Client: The target is the bacterial endoribonuclease YoeB: MRLVFEDQGWEDYTSWLKNDRKMLARINRLIEDVKRDPFTGIGKPEPLKYHLPGVWSRRIDDEHRLVYLVTDKEVVILAARYHY

The starting nanobody, numbered sequentially, is: EVQLVESGGGVVQPGGSLRLSCAASGFTFSRSLMLWYRQAAGIERELIASIPSGGSTGYVKSVKGRFTISRDNSENTMYLQMNSLRAEDTGLYYCAKIGRRKGPGGGPDPRYYFYWGQGTLVTVSS

A model of the two together, with the target as the first chain:
């Protein structure tokens, strides 16, 4: 599947580069696993069906979530900082 | 404020076609992920198509090959061309946009939420 960053997702992703390379490495591992299988894998993938139908979440840590939309062709990264 | 206004719904026979429009304002349309959802009576809204700002179009299996999402960034308008319509395509069709989060240090919640239009009704009946 192709990987696409929405503007907020890119802003979140790049915010880790300056101050937390270990967090970025964790996020990169999650993203690779999402590309392999968007619905199962590391980080306890969960759908956000009531609030954001078609949108999924994986745990980065206690405070942060990777949020992404899955289509037939793409995984679209919507957020990579904080959680809802 | 974000506004989304759907149009183009109507009554059509099976096998027919409709073109839906979503007029958008209150945000930078050309840089936004835009989505089509639909809702049949008694069912939750379902994602049917997506068009990211920089990526290719995506569809759910039930509409792939029959529906085409597109956008005109100069007119701030998203479209859904629906061909080979079936009775099960009957429902309210919504355009949607996900909200934006403030950056670090601002303190706001990074949660995402949809902005929705009011919907346009599509009825497929003989």
């Amino acid at each position: 599947m192709r990987l696409v960053f929405e503007d907020q997702g890119w802003e979140d992703y790049t915010s880790w580069l300056k101050n937390d390379r270990k967090m970025l490495a964790r996020i990169n591992r999650l993203i690779e696993d999402v590309k392999r299988d968007p619905f199962t894998g590391i980080g306890k993938p969960e759908p956000l069906k009531y609030h954001l139908p078609g949108v999924w979440s994986r745990r980065i840590d206690d405070e942060h979530r990777l949020v992404y939309l899955v289509t037939d062709k793409e995984v679209v990264i919507l957020a990579a900082r904080y959680h809802y | 404020e974000v506004q989304l206004v759907e149009s183009g719904g109507g009554v059509v026979q099976p096998g027919g076609s409709l073109r839906l429009s979503c007029a958008a304002s209150g945000f930078t349309f050309s840089r936004s992920l835009m989505l089509w959802y639909r809702q049949a009576a008694g069912i939750e809204r379902e994602l049917i198509a997506s068009i990211p700002s920089g990526g290719s179009t995506g569809y759910v299996k039930s509409v792939k090959g029959r529906f085409t999402i597109s956008r005109d960034n100069s007119e701030n308008t998203m479209y859904l061309q629906m061909n080979s319509l079936r009775a099960e395509d009957t429902g309210l069709y919504y355009c949607a946009k996900i909200g934006r989060r403030k950056g670090p240090g601002g303190g706001p919640d990074p949660r995402y939420y949809f902005y929705w239009g009011q919907g346009t009704l599509v009825t497929v009946s003989s």

Consultant: Every structure and outcome here is computed, and none is measured.

Client: The first step is L33I with T57Q. Binder Leu33 packs against target Glu6 and hydrogen-bonds to it through its backbone; Thr57 grazes target Lys73. Harmful or helpful?

Consultant: Neither, the predictions suggest. Ile33 loses that bond while the Gln57 backbone gains one to target Lys73, perhaps an even trade. The start remains the parent, the design each step builds on.

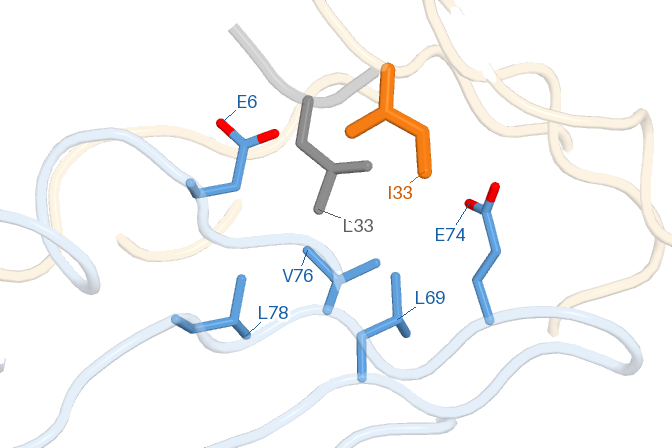
L33I near target Glu6 and Val76, with the old side chain gray, the new orange and target residues blue. Only one of the repeated predictions is pictured each time, with dashes for its possible hydrogen bonds; some don't hold up in repeat predictions, and the text doesn't count them.

Client: Is binding lower or higher after T57V and R101L? Binder Thr57 skims target Lys73, and Arg101 has no stable contact.

Consultant: Essentially the same, as modelled. Val57 stays peripheral, and Leu101 reaches target Leu78, a nonpolar contact that seems to add little.

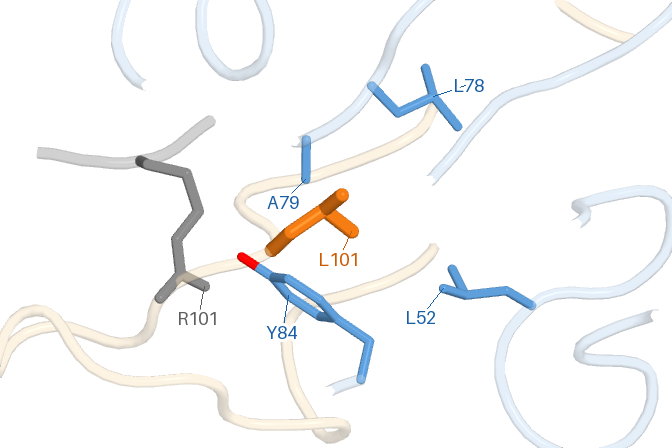
R101L near target Leu52 and Leu78.

Client: Could you check whether Y59K with P104M makes a stronger partner? The binder's Tyr59 backbone bonds to target Asp72; Pro104 lies free.

Consultant: No, a predicted equivalent. The pose shifts, Lys59 nears the like charge of target Arg2, and two polar links elsewhere disappear. New packing on target Val67 and Val76 may compensate.

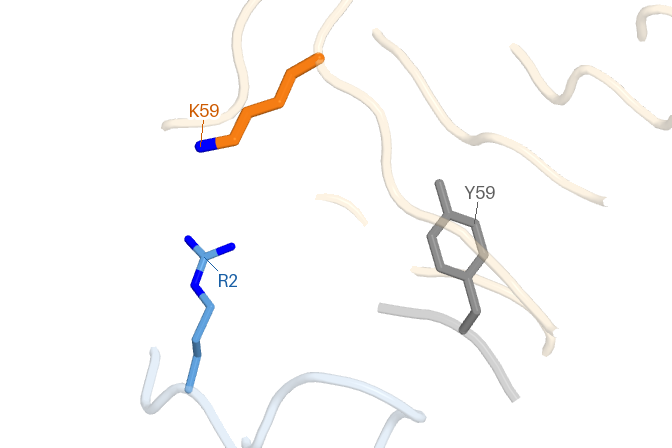
Y59K beside target Arg2.

Client: Is L33I with R101K harmful or helpful? Binder Leu33 holds target Glu6, while Arg101 is unengaged.

Consultant: Neither, by prediction. Ile33 turns to target Val76 and Lys101 stays free. Binder Ile98 now covers target Glu6, possibly filling in.

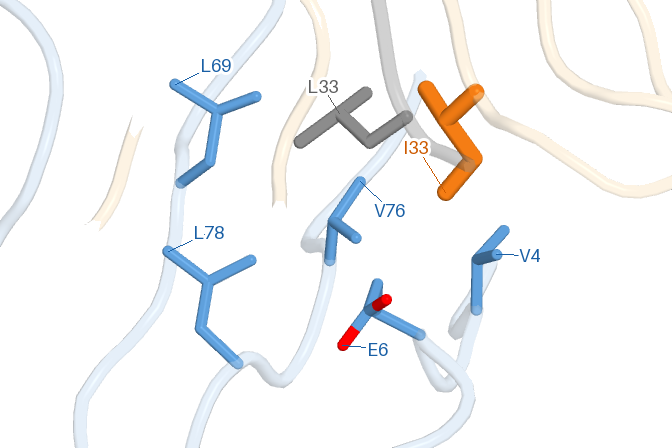
L33I among target Glu6, Val76 and Leu78.

Client: Does binding fall or rise with G55T and G58N? Binder Gly55 brushes target Glu74, and Gly58 brushes target Thr71 and Asp72.

Consultant: Predicted binding holds level. Thr55 finds no partner, while Asn58 hydrogen-bonds to target Thr71, Glu74 and the Lys73 backbone. Such bonds may only repay the cost of displacing water.

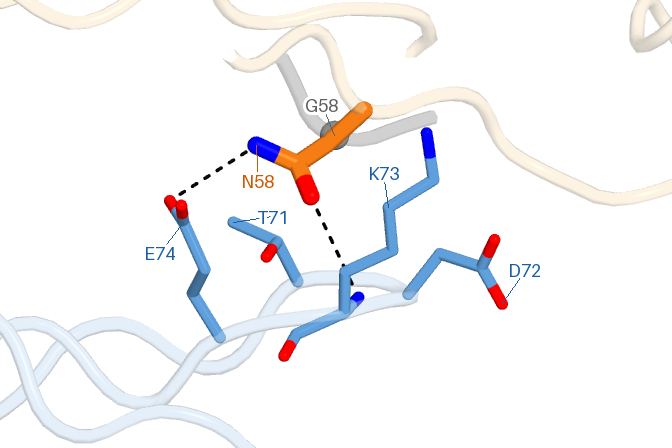
G58N beside target Thr71, Lys73 and Glu74.

Client: Do R31K and Y112F give a stronger partner? Binder Arg31 forms a salt bridge with target Asp7; Tyr112 has no lasting contact.

Consultant: Yes, stronger in prediction, and this becomes the parent. Lys31 loses the bridge, but Phe112, in CDR3, settles against target Leu52, Val67, Leu78 and Ala79. That nonpolar patch probably suits a ring without a hydroxyl, though the substitutions come together.

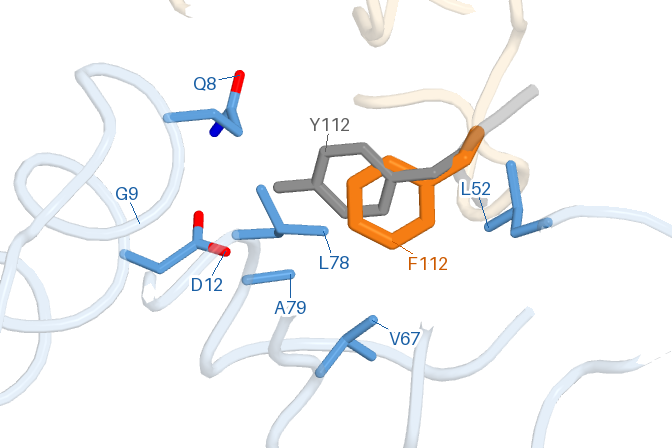
Y112F with target Leu52, Val67, Leu78 and Ala79.

Client: Do P52L and F114I hurt or help? Binder Pro52 rests on target Val4, and Phe114 on target Leu52.

Consultant: Neither, as computed. The new leucine touches target Val4 and Val76, and Ile114 still meets target Leu52, so nonpolar packing seems preserved.

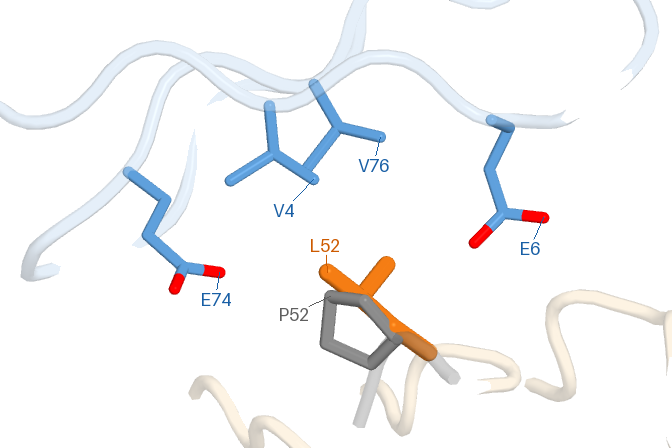
P52L near target Val4 and Val76.

Client: Is binding lower or higher after K31R and D109G? Binder Lys31 grazes target Glu6 and Asp7; Asp109 holds nothing.

Consultant: Higher, by prediction, and both carry forward. Arg31 regains its bridge to target Asp7, and Gly109 lightly meets target His83 and Tyr84. The bridge, a more flexible loop or the removed charge could be responsible.

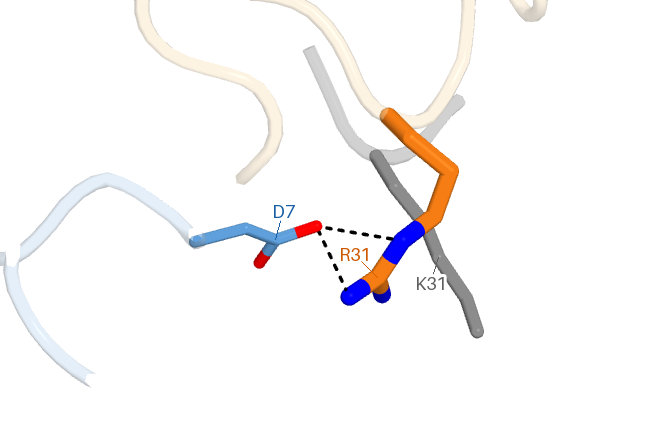
K31R beside target Asp7.

Client: Would S53P with G106R make a stronger partner? The binder's Ser53 backbone bonds to target Glu6; Gly106 has no regular contact.

Consultant: No, a far weaker one is predicted. Neither new residue engages the target. Proline lacks an amide hydrogen and constrains the backbone, which may explain the lost bond.

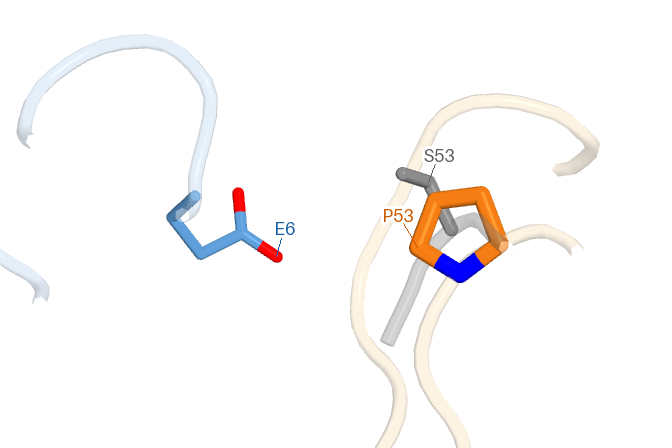
S53P beside target Glu6.

Client: Is P52L with F114Y harmful or helpful? Binder Pro52 contacts target Val4, and Phe114 contacts target Leu52 and Pro53.

Consultant: Very harmful, the predictions say. The leucine again reaches target Val4 and Val76, while Tyr114 lies against target His51 and Leu52. P52L is tolerated alongside F114I in the earlier parent, so the added hydroxyl is the likelier culprit.

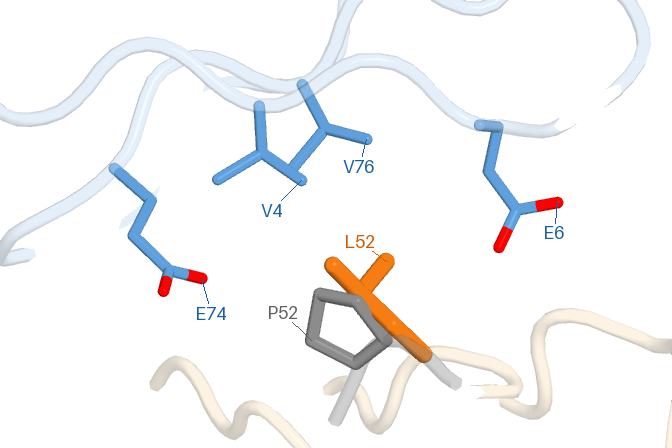
P52L among target Val4, Glu6 and Val76.

Client: Where does binding go with L33K and S53N? Both original binder residues make backbone hydrogen bonds to target Glu6.

Consultant: Much lower, as modelled. Lys33 pairs with target Glu74, Asn53 disengages, and both bonds vanish. The bridge to target Asp7 and packing on target Leu69 also go, probably outweighing the new contacts.

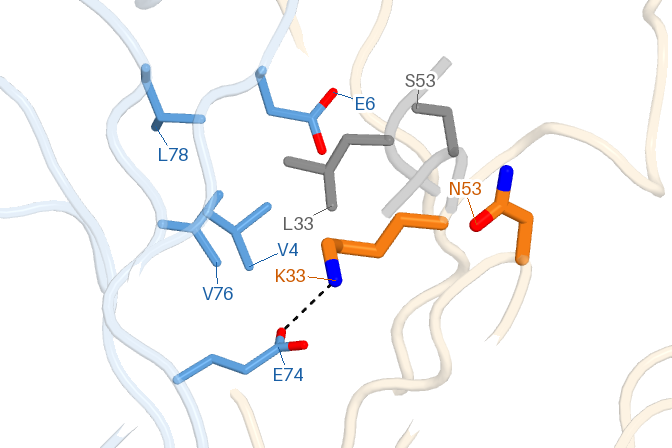
L33K and S53N near target Glu6, Glu74 and Val76.

Client: Could you check whether G58I with F112Y strengthens the binder? Gly58 skims target Thr71, Asp72 and Glu74; Phe112 covers the target's nonpolar patch and Tyr84.

Consultant: No, it is predicted to weaken it. Ile58 meets target Thr71, and the pose shifts. Tyr112 leaves target Leu52 and Leu78 and bonds to the backbone of target Arg81 and Tyr82, as though its hydroxyl draws the ring away.

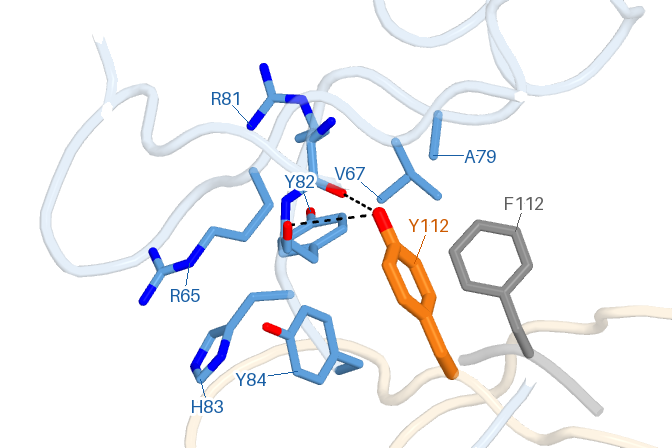
F112Y near target Val67, Arg81 and Tyr82.

Client: Are S50Q and R111D harmful or helpful? Binder Ser50 grazes target Leu69 and Thr71. Arg111 has a salt bridge to target Asp12 and contacts target Arg81 and Tyr82.

Consultant: Very harmful, by prediction. Gln50 presses on both its target neighbours and bonds to Thr71, while Asp111 only brushes target Tyr84. Crowding by the glutamine or repulsion from target Asp12 could be to blame.

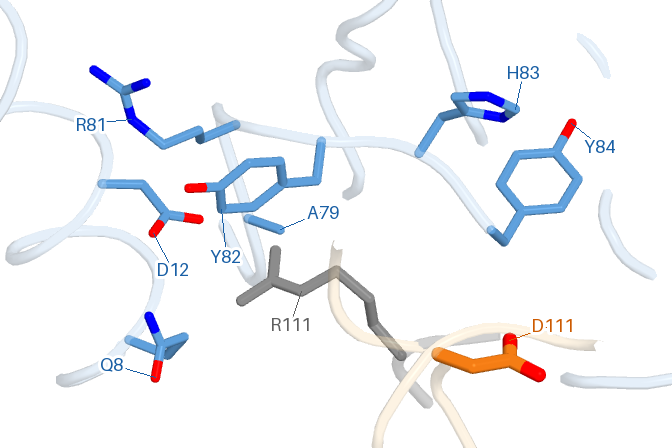
R111D near target Asp12, Arg81 and Tyr82.

Client: Is binding lower or higher after L33S and S56G? Binder Leu33 lies against target Glu6, and Ser56 hydrogen-bonds to target Glu74.

Consultant: Far lower, as computed. Ser33 still bonds to target Glu6, but Gly56 loses its bond and binder Leu35 leaves target Leu69. The smaller residues probably offer less support.

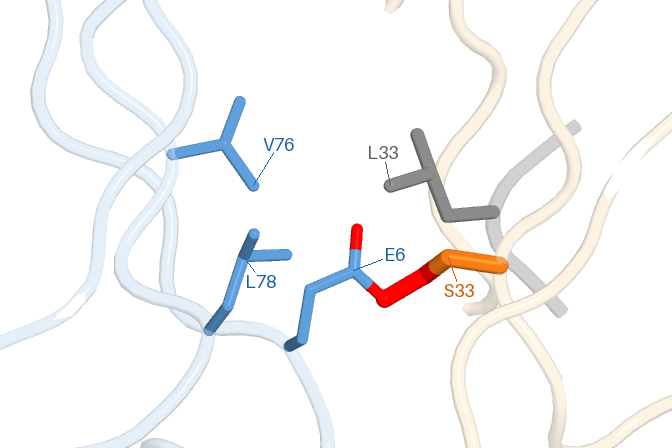
L33S near target Glu6 and Val76.

Client: Do T57H and R111G give a stronger partner? Binder Thr57 skims target Glu74; Arg111 holds target Asp12, Arg81 and Tyr82.

Consultant: No, an equivalent one is expected. His57 makes only glancing contacts and Gly111 none that last. The arginine thus looks dispensable, so the S50Q and R111D penalty more likely comes from what they introduce.

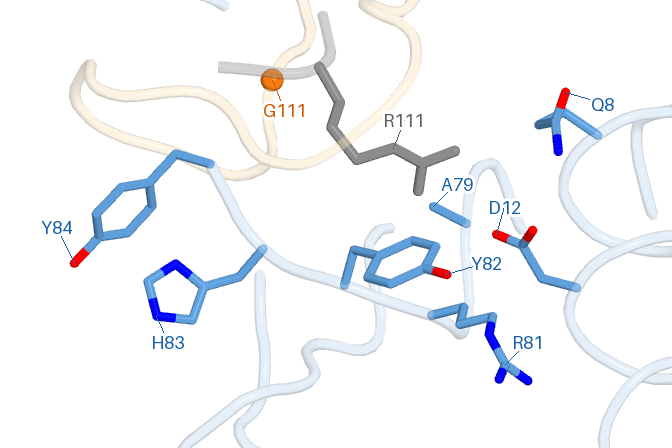
R111G near target Asp12 and Tyr82.

Client: Do S56E and F112E hurt or help? Binder Ser56 bonds to target Glu74, and Phe112 occupies the nonpolar patch.

Consultant: They hurt badly in the predictions. Glu56 pairs with target Lys73, but Glu112 abandons the patch, and binder Tyr113 partly takes over in a shifted pose. Burying a charge there is presumably too costly.

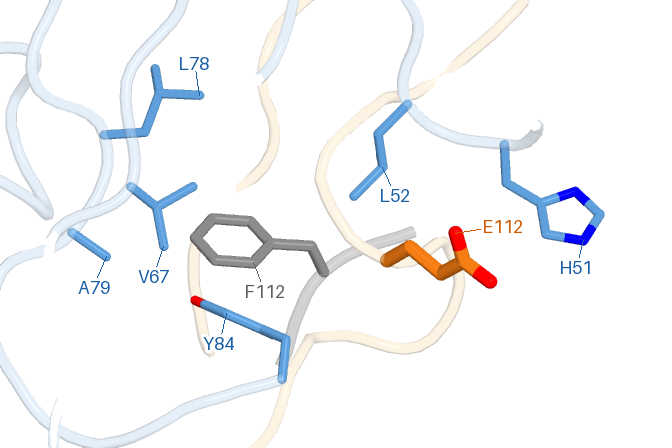
F112E with target Leu52, Val67 and Leu78.

Client: Does binding fall or rise with Y113V and F114I? Binder Tyr113 grazes target Leu52; Phe114 rests on target Leu52 and Pro53.

Consultant: Predicted binding rises, making this the parent. Val113 still grazes target Leu52, and Ile114 packs against it. The contacts don't explain the gain.

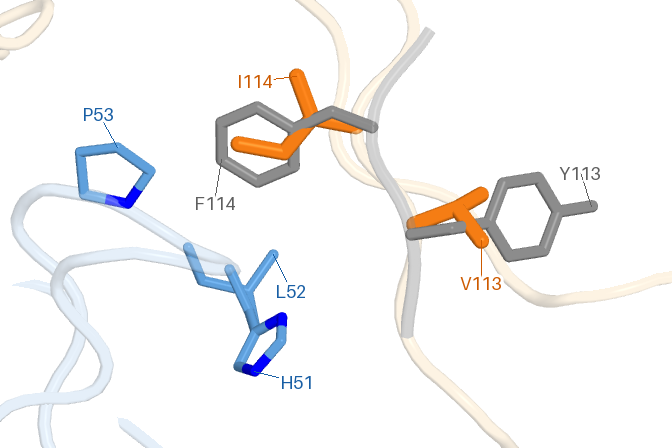
F114I and Y113V near target His51, Leu52 and Pro53.

Client: Would F112Y with I114F make a stronger partner? Binder Phe112 spans the nonpolar patch, sharing target Leu52 with Ile114.

Consultant: No, a weaker one, as modelled. Phe114 gains neighbours, but Tyr112 again trades target Leu52 and Leu78 for bonds to the target backbone, and packing on target Val4, Tyr50 and Leu69 is lost. The repeat points to the tyrosine.

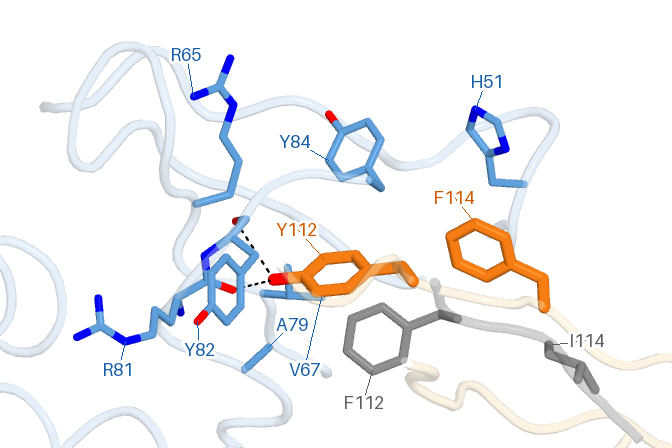
F112Y and I114F near target His51, Arg81 and Tyr82.

Client: Are R31K and I98L harmful or helpful? Binder Arg31 now only skims target Glu6 and Asp7, and Ile98 skims target Val55 and Leu78.

Consultant: Harmful, the predictions suggest. Lys31 loses touch with target Asp7, while Leu98 packs against target Leu78. Lysine's shorter reach may matter, but the contacts leave the cause unclear.

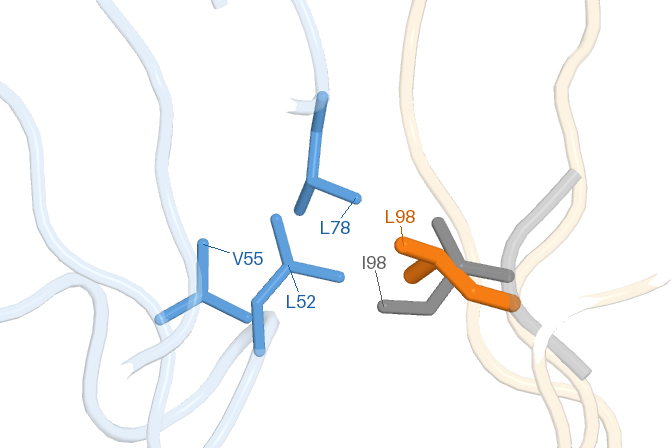
I98L near target Leu52, Val55 and Leu78.

Client: Which design comes out best?

Consultant: The one carrying D109G, Y112F, Y113V and F114I, predicted to be far better than the start, with a confidently modelled interface: EVQLVESGGGVVQPGGSLRLSCAASGFTFSRSLMLWYRQAAGIERELIASIPSGGSTGYVKSVKGRFTISRDNSENTMYLQMNSLRAEDTGLYYCAKIGRRKGPGGGPGPRFVIYWGQGTLVTVSS

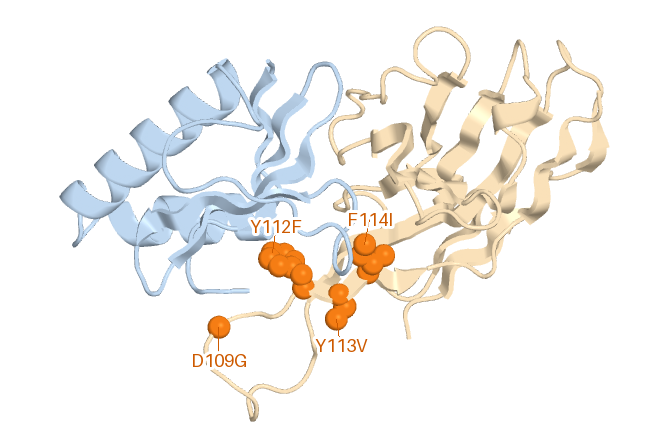
The final complex, with the target pale blue, the binder pale orange and side chains that differ from the start as orange spheres.

Client: What does this target want from a binder?

Consultant: The predictions favor nonpolar side chains in CDR3: phenylalanine at binder position 112, covering target Leu52, Val67, Leu78, Ala79 and Tyr84, with Val113 and Ile114 alongside. Binder Leu35 and Leu47 cover target Leu69, binder Pro52 meets target Val4, and binder Tyr37 holds target Pro53.

They also favor keeping the polar links to the target's acidic residues: the binder's Leu33 backbone to Glu6, its Ser56 to Glu74, and its Tyr59 backbone and Lys64 to Asp72. Arginine looks the safer choice at binder position 31, while 57 and 101 tolerate variety.

Because substitutions come in pairs, individual blame is uncertain. Still, the predictions discourage tyrosine or glutamate at binder position 112, tyrosine at 114, aspartate at 111, lysine or serine at 33, and replacing Ser50, Ser53 or Ser56. Extra hydrogen bonds do not appear to make up for lost nonpolar packing.